# Shaping a minibinder for a TlpA family disulfide reductase

A protein surface that mixes oily side chains, charged groups and exposed backbone poses a problem of balance: a binder gains by covering the oily parts, but pays for each polar group it takes from water without supplying a partner. The target here, a TlpA family protein disulfide reductase from Bacteroidota, presents such a mixture across its helices and loops.

Target sequence: MRKLLLLLLFLLPLHSFSQEKEMYAESILNKKAPVLVVEKWISDIPDTKGKFVLIDFWATWCTTYNLVIPQLNQFKTEFENDLIIIGISDESKRKVDKLIEPKIEYYSAIDSRRKSNKLLKLKALPHCIIIDPYGIVRWEGDPLLKGFELTSDVIKDIIKKYKNPKN

Starting binder, 69 residues: MPIYDSLVYYEFDGNIVFELYDNDGNVVGEIYPEFVDEFLDKGYTKRVYKRIGDELYEVKDRRKLRDLR

Co-folded model of the target and the binder:
């Protein structure tokens, strides 16, 4: 009886440690998003009022952009009515302009002093956040992190849950 | 326990790039150079490689990465 009970206690804590999301930034999940600081828009300036906003922190030296940009282009098309996507690079416009493919089909801006990166304590790329229409972060992390990928289904669930909060 | 298979570094446009690879050989992220020491100290990667062209050379002494900064 006592030995069996101790065995059950050890099993319970083991399950709680099996699935940990790794993140290389300060977590702001379910908190008010920081003020986004951009120095220059490459695209038009988006009107984000009443929309979900996906921010992608990227750079041309971070070759994962080859995977992330096409995914975000797809999300732009799929969620056109509910979601604004903004790529923020910490590089000069000149360096970003050298990128010919893949083509960024969403909003694009420059923050060469990394002011937004510093607010998040961002240590690695890629990094995304999704901000609901009320300014609260509902998703954060590396969109390519195995087991925690940012997918269309994840975005659908976020939009469904937070577009019209119950009160 | 290591989360990534490897950290791979190489020169690009006058800078050193530090890429993260998963266990399937896919690039999944890149570390800003000023945070590489912290990342390595936490033991998140099994191996470190230098890339020269198409070739990978394992780095056994991770202290050598300090000289790249």
């Amino acid at each position: 009886m006592r030995k069996l009970l101790l065995l059950l206690l050890f099993l319970l804590p083991l399950h709680s440690f099996s699935q940990e999301k790794e993140m290389y930034a300060e977590s702001i999940l379910n908190k008010k998003a920081p003020v986004l600081v951009v120095e220059k828009w490459i695209s038009d300036i988006p009107d984000t009022k009443g929309k979900f906003v996906l921010i992608d922190f990227w750079a041309t030296w971070c070759t994962t952009y080859n995977l992330v940009i096409p995914q975000l282009n797809q999300f732009k098309t799929e969620f056109e009515n509910d979601l604004i996507i903004i790529g923020i690079s910490d590089e000069s416009k000149r360096k970003v302009d050298k990128l010919i493919e893949p083509k960024i089909e969403y909003y694009s801006a420059i923050d060469s002093r990394r002011k937004s990166n510093k607010l998040l304590k961002l240590k690695a790329l890629p990094h995304c956040i999704i901000i609901d229409p009320y300014g609260i972060v509902r998703w954060e992390g590396d969109p390519l992190l195995k087991g925690f990928e940012l997918t269309s289904d994840v975005i659908k669930d976020i939009i469904k849950k937070y577009k019209n909060p119950k009160n | 326990m290591p989360i990534y298979d490897s950290l791979v570094y190489y020169e690009f446009d006058g800078n050193i790039v530090f890429e993260l690879y998963d266990n399937d050989g896919n690039v999944v992220g890149e570390i800003y150079p000023e945070f590489v020491d912290e990342f390595l100290d936490k033991g998140y990667t099994k191996r470190v490689y230098k890339r020269i062209g198409d070739e990978l050379y394992e780095v056994k002494d991770r202290r050598k990465l300090r000289d790249l900064r």

All structures and outcomes below are computed predictions, and none has been measured in an experiment. Each round makes one mutation in the working design, the best binder so far, and is judged against it.

## Round 1: Y to F at position 4

The starting binder has no reliably modelled placement, so its loop residue Y4 has no contacts to assign. What follows from changing Y to F at position 4?

Predicted affinity increases greatly, and F4 enters the working design. The ring rests against target M23 and L145. These nonpolar neighbours probably suit phenylalanine because it has no hydroxyl needing a hydrogen-bond partner.

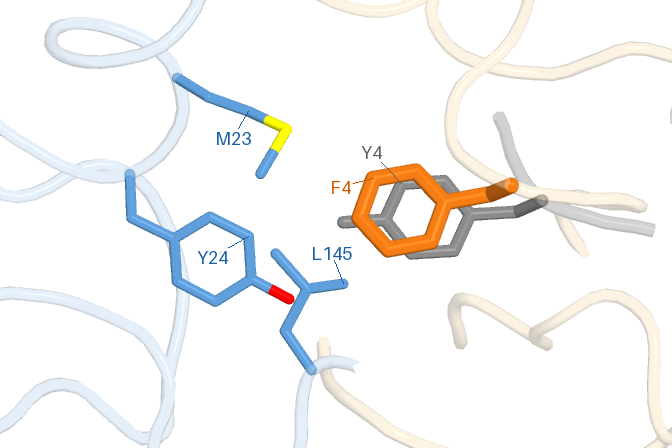
Y to F at position 4, with the old side chain in gray, the new one in orange and target M23, Y24 and L145 in blue. The close-ups each come from a single predicted structure, whose polar contacts are dashed; the text counts only contacts that most of the models share.

## Round 2: Y to M at position 32

The binder's loop residue Y32 nestles among target W61, D90, R114, L122, K123 and L125, hydrogen-bonds to D90 and N117, and pairs its backbone with that of K123. How does Y to M at position 32 fare?

By the model, this variant is far less likely to bind, so Y32 stays. The binder no longer has a dependable placement. Methionine offers neither a broad ring nor a hydroxyl, which suggests that tyrosine's combined shape and polar bonds anchor the interface.

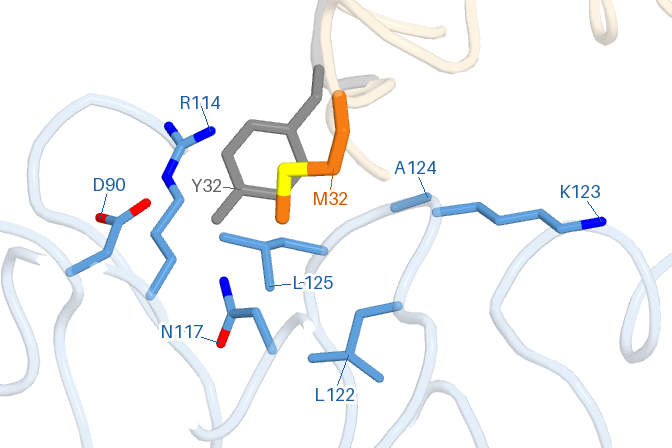
Y to M at position 32, with target D90, R114, N117, L122, K123 and L125.

## Round 3: G to L at position 29

G29, in the binder's third strand, lightly brushes target Y24, T64, L125, P126 and D142. What does G to L at position 29 do?

The variant is predicted to bind more weakly and is set aside. Leucine presses against target Y24, A124 and D142, but binder I3 and F4 lose target M23, and binder L20 loses target Y24. New contacts form with target E22 and T63, so the added bulk appears to shift the binder's seating.

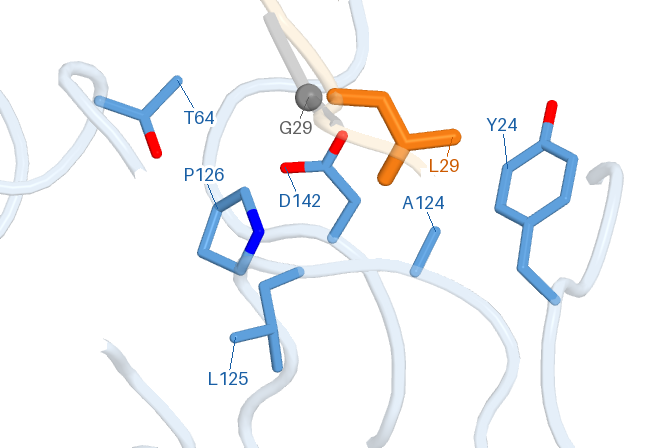
G to L at position 29, among target Y24, T64, A124, L125, P126 and D142.

## Round 4: D to T at position 24

From a binder loop, D24 lies against target K146 and forms a salt bridge with it. What is the effect of D to T at position 24?

Predicted binding is reduced, and D24 remains. Threonine only grazes the lysine, while binder K42 comes near the similarly charged target K123. Losing the salt bridge is the likeliest cost.

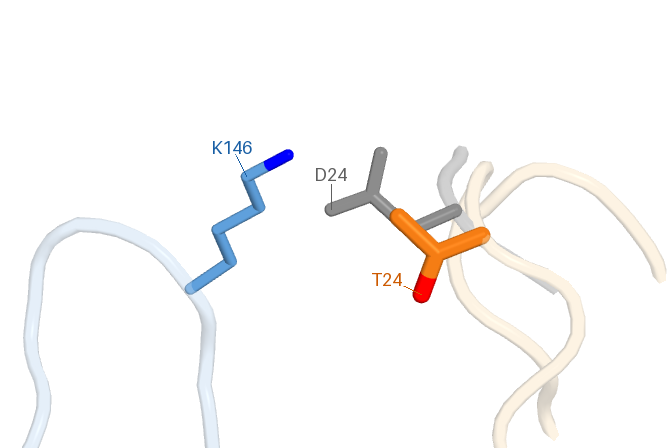
D to T at position 24, beside target K146.

## Round 5: K to Q at position 42

K42, in the binder's first helix, makes marginal contact with target Q19. How does the complex respond to K to Q at position 42?

Predicted binding is essentially unchanged, and the working design keeps K42. Glutamine finds no lasting partner, and binder F39 loses contact with target M23. Position 42 seems to contribute little with either side chain.

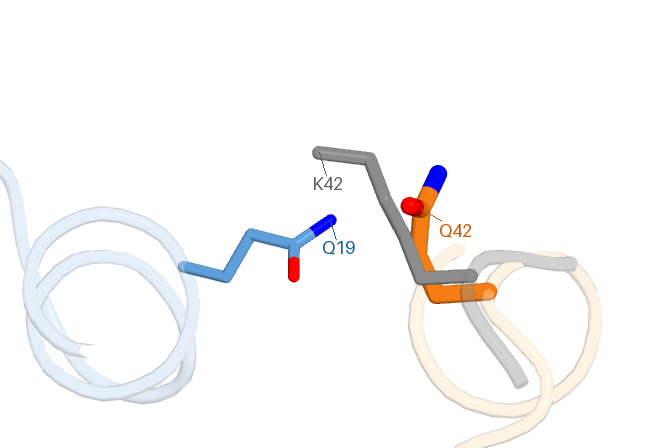
K to Q at position 42, with target Q19.

## Round 6: F to R at position 35

In the same helix, F35 leans on target K123. What comes of F to R at position 35?

Predicted affinity decreases, so F35 is retained. Arginine still lies along target K123 and adds a hydrogen bond to the backbone of target L122. That bond probably cannot repay the loss of a ring covering the lysine's hydrocarbon stem, especially with positive charges now side by side.

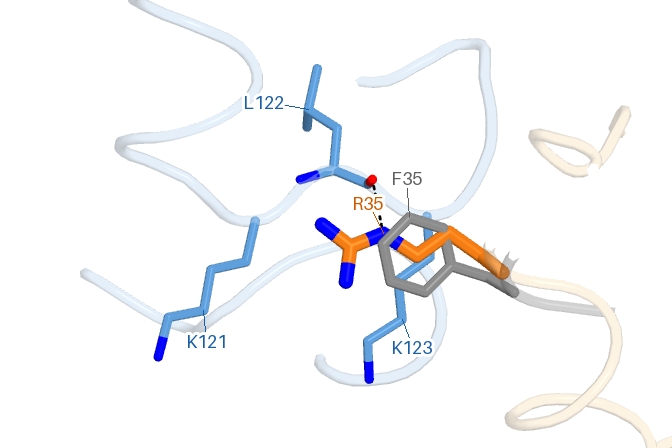
F to R at position 35, near target K121, L122 and K123.

## Round 7: E to A at position 30

The binder's strand residue E30 contacts target W61 and C62, hydrogen-bonds to the backbone of C62 and T63, and pairs its own backbone with that of L125. What happens with E to A at position 30?

The variant is predicted to bind much more tightly, and A30 is carried forward. Alanine keeps the W61 and C62 contacts and the backbone pairing, though the other hydrogen bonds go and binder D24 sits less snugly against target K146. Plausibly, burying the large, charged glutamate costs more than its bonds return.

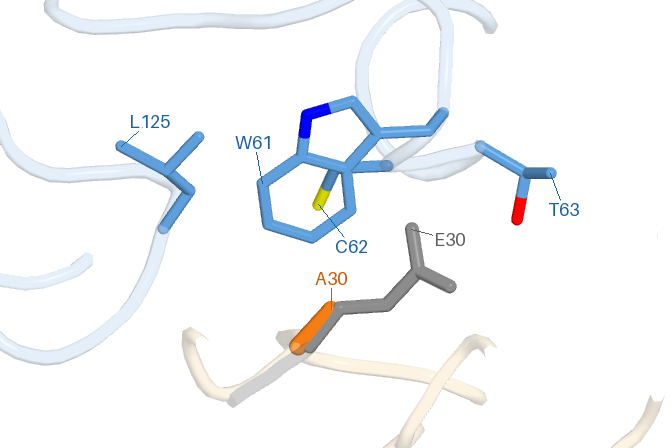
E to A at position 30, with target W61, C62, T63 and L125.

## Round 8: I to V at position 3

I3, in the binder's opening loop, rests on target M23. Where does I to V at position 3 lead?

Predicted binding is improved, and V3 joins the working design. Valine meets target E20 as well as M23. Being one carbon smaller, it may settle more comfortably against this target helix.

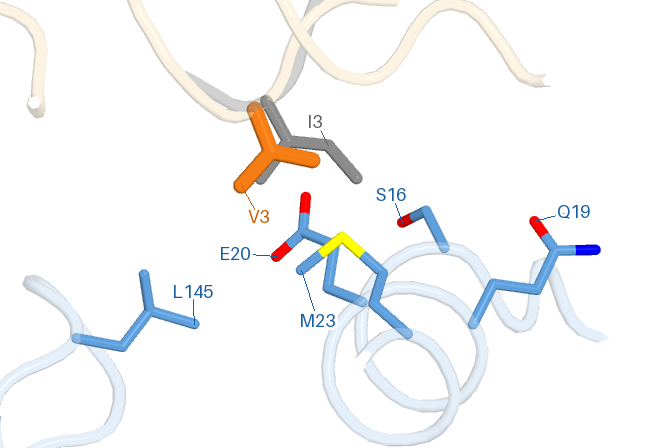
I to V at position 3, with target S16, Q19, E20, M23 and L145.

## Round 9: I to Q at position 31

The binder's strand residue I31 only skims target W61, K123 and A124. What does the model make of I to Q at position 31?

The mutation is predicted to destabilize the complex severely and is dropped. Glutamine faintly touches target M23, K123 and A124, while binder D13 gains a salt bridge to target K95 and binder V17 reaches target W61. These contacts do not explain the loss; isoleucine may instead support the binder's own fold.

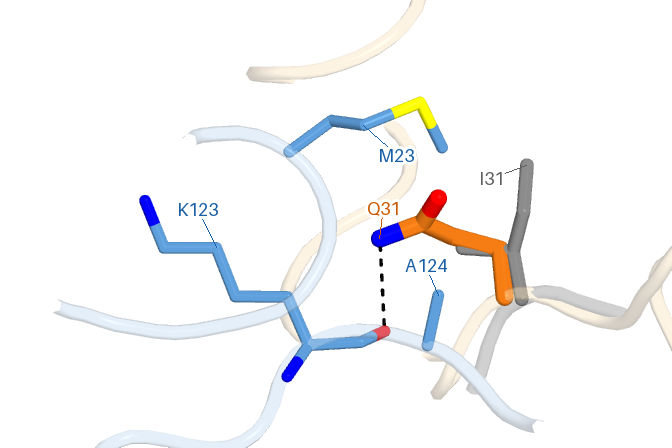
I to Q at position 31, near target M23, K123 and A124.

## Round 10: V to G at position 28

On the same strand, V28 has glancing contact with target Y24, T64, L125, P126, D142 and L144. How does V to G at position 28 turn out?

Predicted affinity decreases sharply, and V28 stays. Glycine keeps most of those light contacts, but binder F4 loses target L145, and binder L20 and F39 lose target Y24. Binder D22 gains a salt bridge to target K146. Since valine favors strand geometry, flexible glycine may loosen the framework that positions other residues.

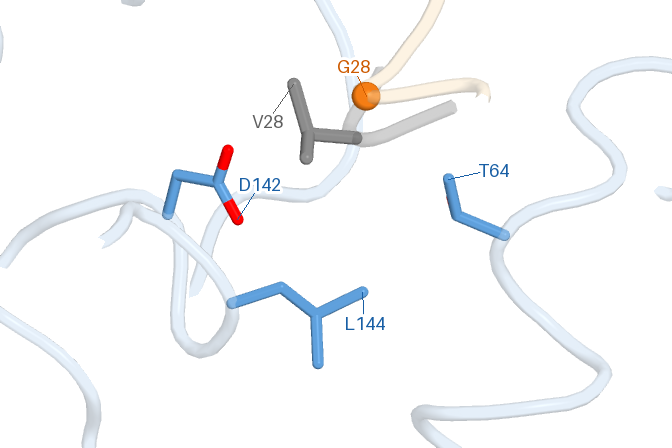
V to G at position 28, with target T64, D142 and L144.

## Round 11: Y to W at position 32

Binder Y32 still occupies its pocket beside target W61, hydrogen-bonded to target D90 and N117. What results from Y to W at position 32?

Weaker binding is predicted, so tyrosine is kept. Tryptophan preserves the surrounding contacts, the D90 bond and the backbone pairing, and adds target A124, but the N117 bond disappears. Other contacts rearrange, with binder F4, L20 and V27 each losing a partner. As with methionine, the pocket seems to prefer tyrosine's particular size and hydroxyl.

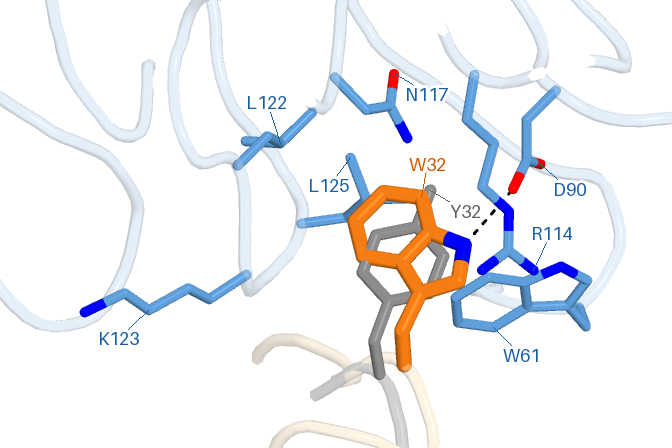
Y to W at position 32, among target W61, D90, R114, N117 and K123.

## Round 12: D to N at position 24

Binder D24 retains its salt bridge to target K146. What follows from D to N at position 24?

By the model, the variant is less likely to bind, and it is not adopted. Asparagine holds no stable target contact, and binder F4 and L20 lose contacts too. Because a near match in shape also falls short, as threonine does, the negative charge is probably what counts.

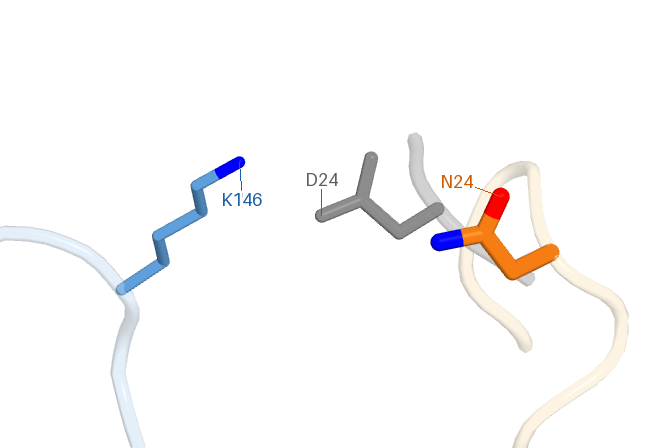
D to N at position 24, with target K146.

## Round 13: V to Q at position 27

The binder's loop residue V27 sits against target T64. How does V to Q at position 27 fare?

Predicted binding is greatly reduced, leaving V27 in place. Glutamine hydrogen-bonds to target T63 instead, while binder V3, F4 and F39 part from target E20, L145 and Y24, respectively. Trading a compact nonpolar contact for a longer polar reach may pull the interface out of alignment.

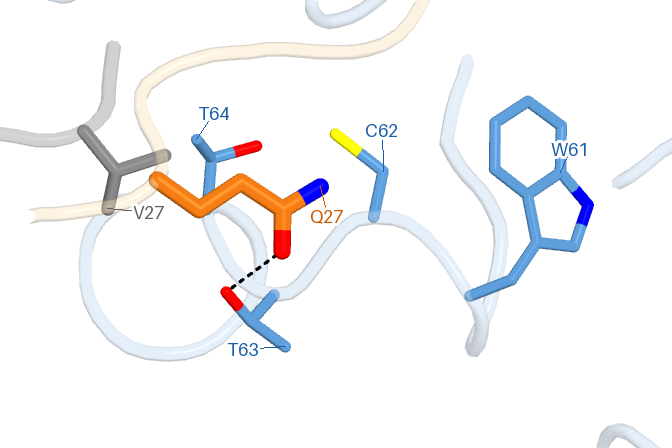
V to Q at position 27, beside target W61, C62, T63 and T64.

## Round 14: G to F at position 29

Binder G29 now lies just within reach of target Y24, C62, T64, L125, P126 and D142. What is the effect of G to F at position 29?

The variant is predicted to bind far more weakly, so glycine remains. The ring meets target M23, Y24, A124 and D142. Despite further gains at target Q19 and W61, binder V3 loses target E20 and M23, and binder F4 loses target Y24. Together with leucine, this suggests that bulk here displaces better contacts.

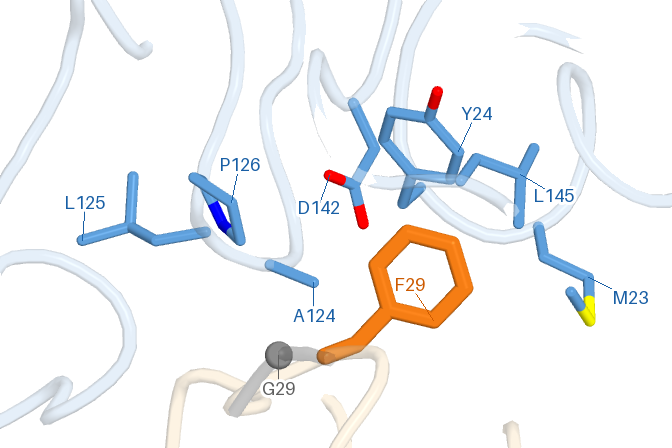
G to F at position 29, with target M23, Y24, A124 and D142.

## Round 15: A to V at position 30

Binder A30 fits against target W61 and C62 and shares a backbone hydrogen bond with target L125. What does A to V at position 30 do?

Predicted affinity decreases, and the working design keeps A30. Valine makes the same contacts, so these offer no explanation. Alanine's advantage over both valine and glutamate hints that space is tight.

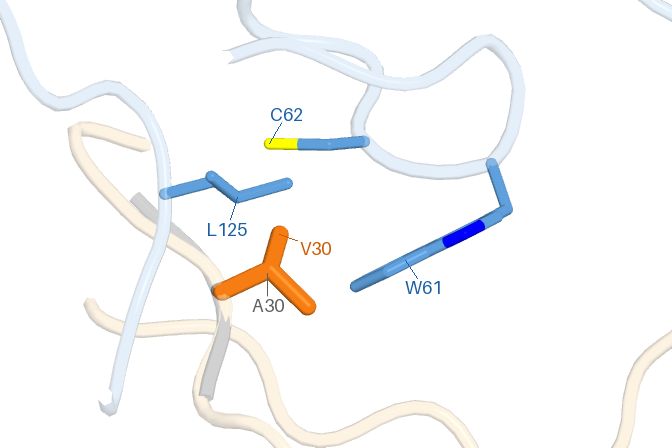
A to V at position 30, with target W61, C62 and L125.

## Round 16: E to D at position 38

The binder's helix residue E38 lies along target K123 and forms a salt bridge with it. What happens with E to D at position 38?

Predicted affinity stays about level, and E38 is retained. The shorter aspartate gives up the close packing but keeps the salt bridge, so side-chain length appears to matter little while the charges still pair.

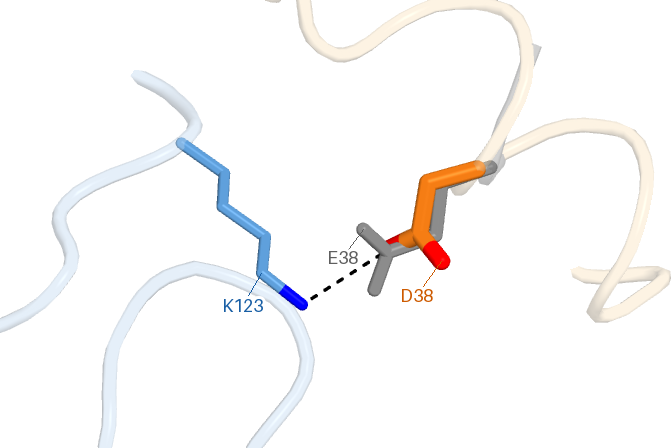
E to D at position 38, beside target K123.

## Round 17: F to G at position 35

The ring of binder F35 still covers target K123. What comes of F to G at position 35?

The mutation is predicted to destabilize the complex strongly and is discarded. Glycine scarcely reaches the lysine. Binder F39 gains target A124, but binder F4 and L20 lose target Y24, and binder V27 loses target T64. As with arginine, the missing ring probably matters, and glycine may also weaken the helix.

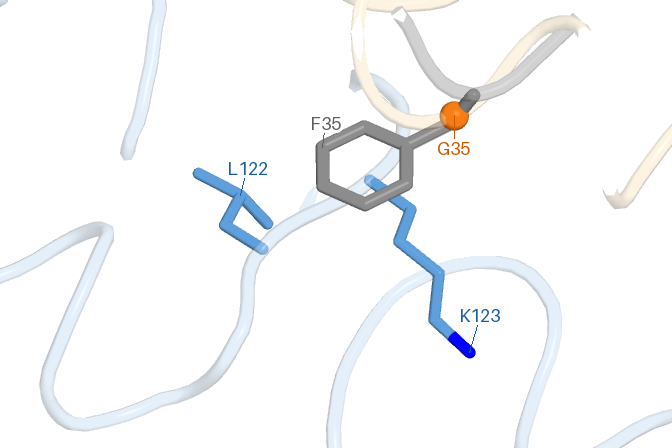
F to G at position 35, near target L122 and K123.

## What this target wants from a binder

The best design combines Y to F at position 4, E to A at position 30 and I to V at position 3. It is predicted to bind far more tightly than the start, with a confidently modelled interface.

Final sequence: MPVFDSLVYYEFDGNIVFELYDNDGNVVGAIYPEFVDEFLDKGYTKRVYKRIGDELYEVKDRRKLRDLR

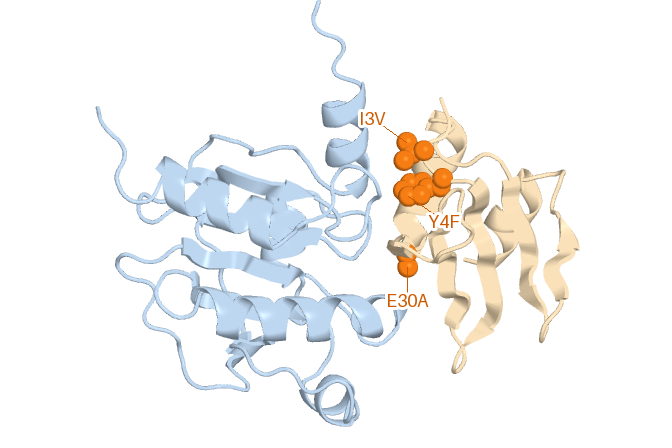
The final complex, with the target in pale blue, the binder in pale orange and side chains that differ from the start as orange spheres.

The predictions favor tyrosine at binder position 32, hydrogen-bonded to target D90 and N117, and backbone pairing from positions 30 and 32 to target L125 and K123. The binder's third strand does best with little bulk at G29 and A30, flanked by branched, nonpolar V28 and I31.

They also favor nonpolar cover: binder V3, F4, L20 and F39 over the patch around target M23, Y24 and L145, binder V27 on target T64, and the binder's F35 ring on target K123. Negative charge at position 24 suits target K146. Either acid serves at position 38, and position 42 accepts lysine or glutamine.

By the model, the changes to avoid are extra bulk at positions 29 and 30, glycine at 28 or 35, a neutral residue at 24, replacement of Y32, and more polar side chains at 4, 27, 31 or 35. A new local contact is a poor guide by itself, since several variants gain one while predicted binding falls.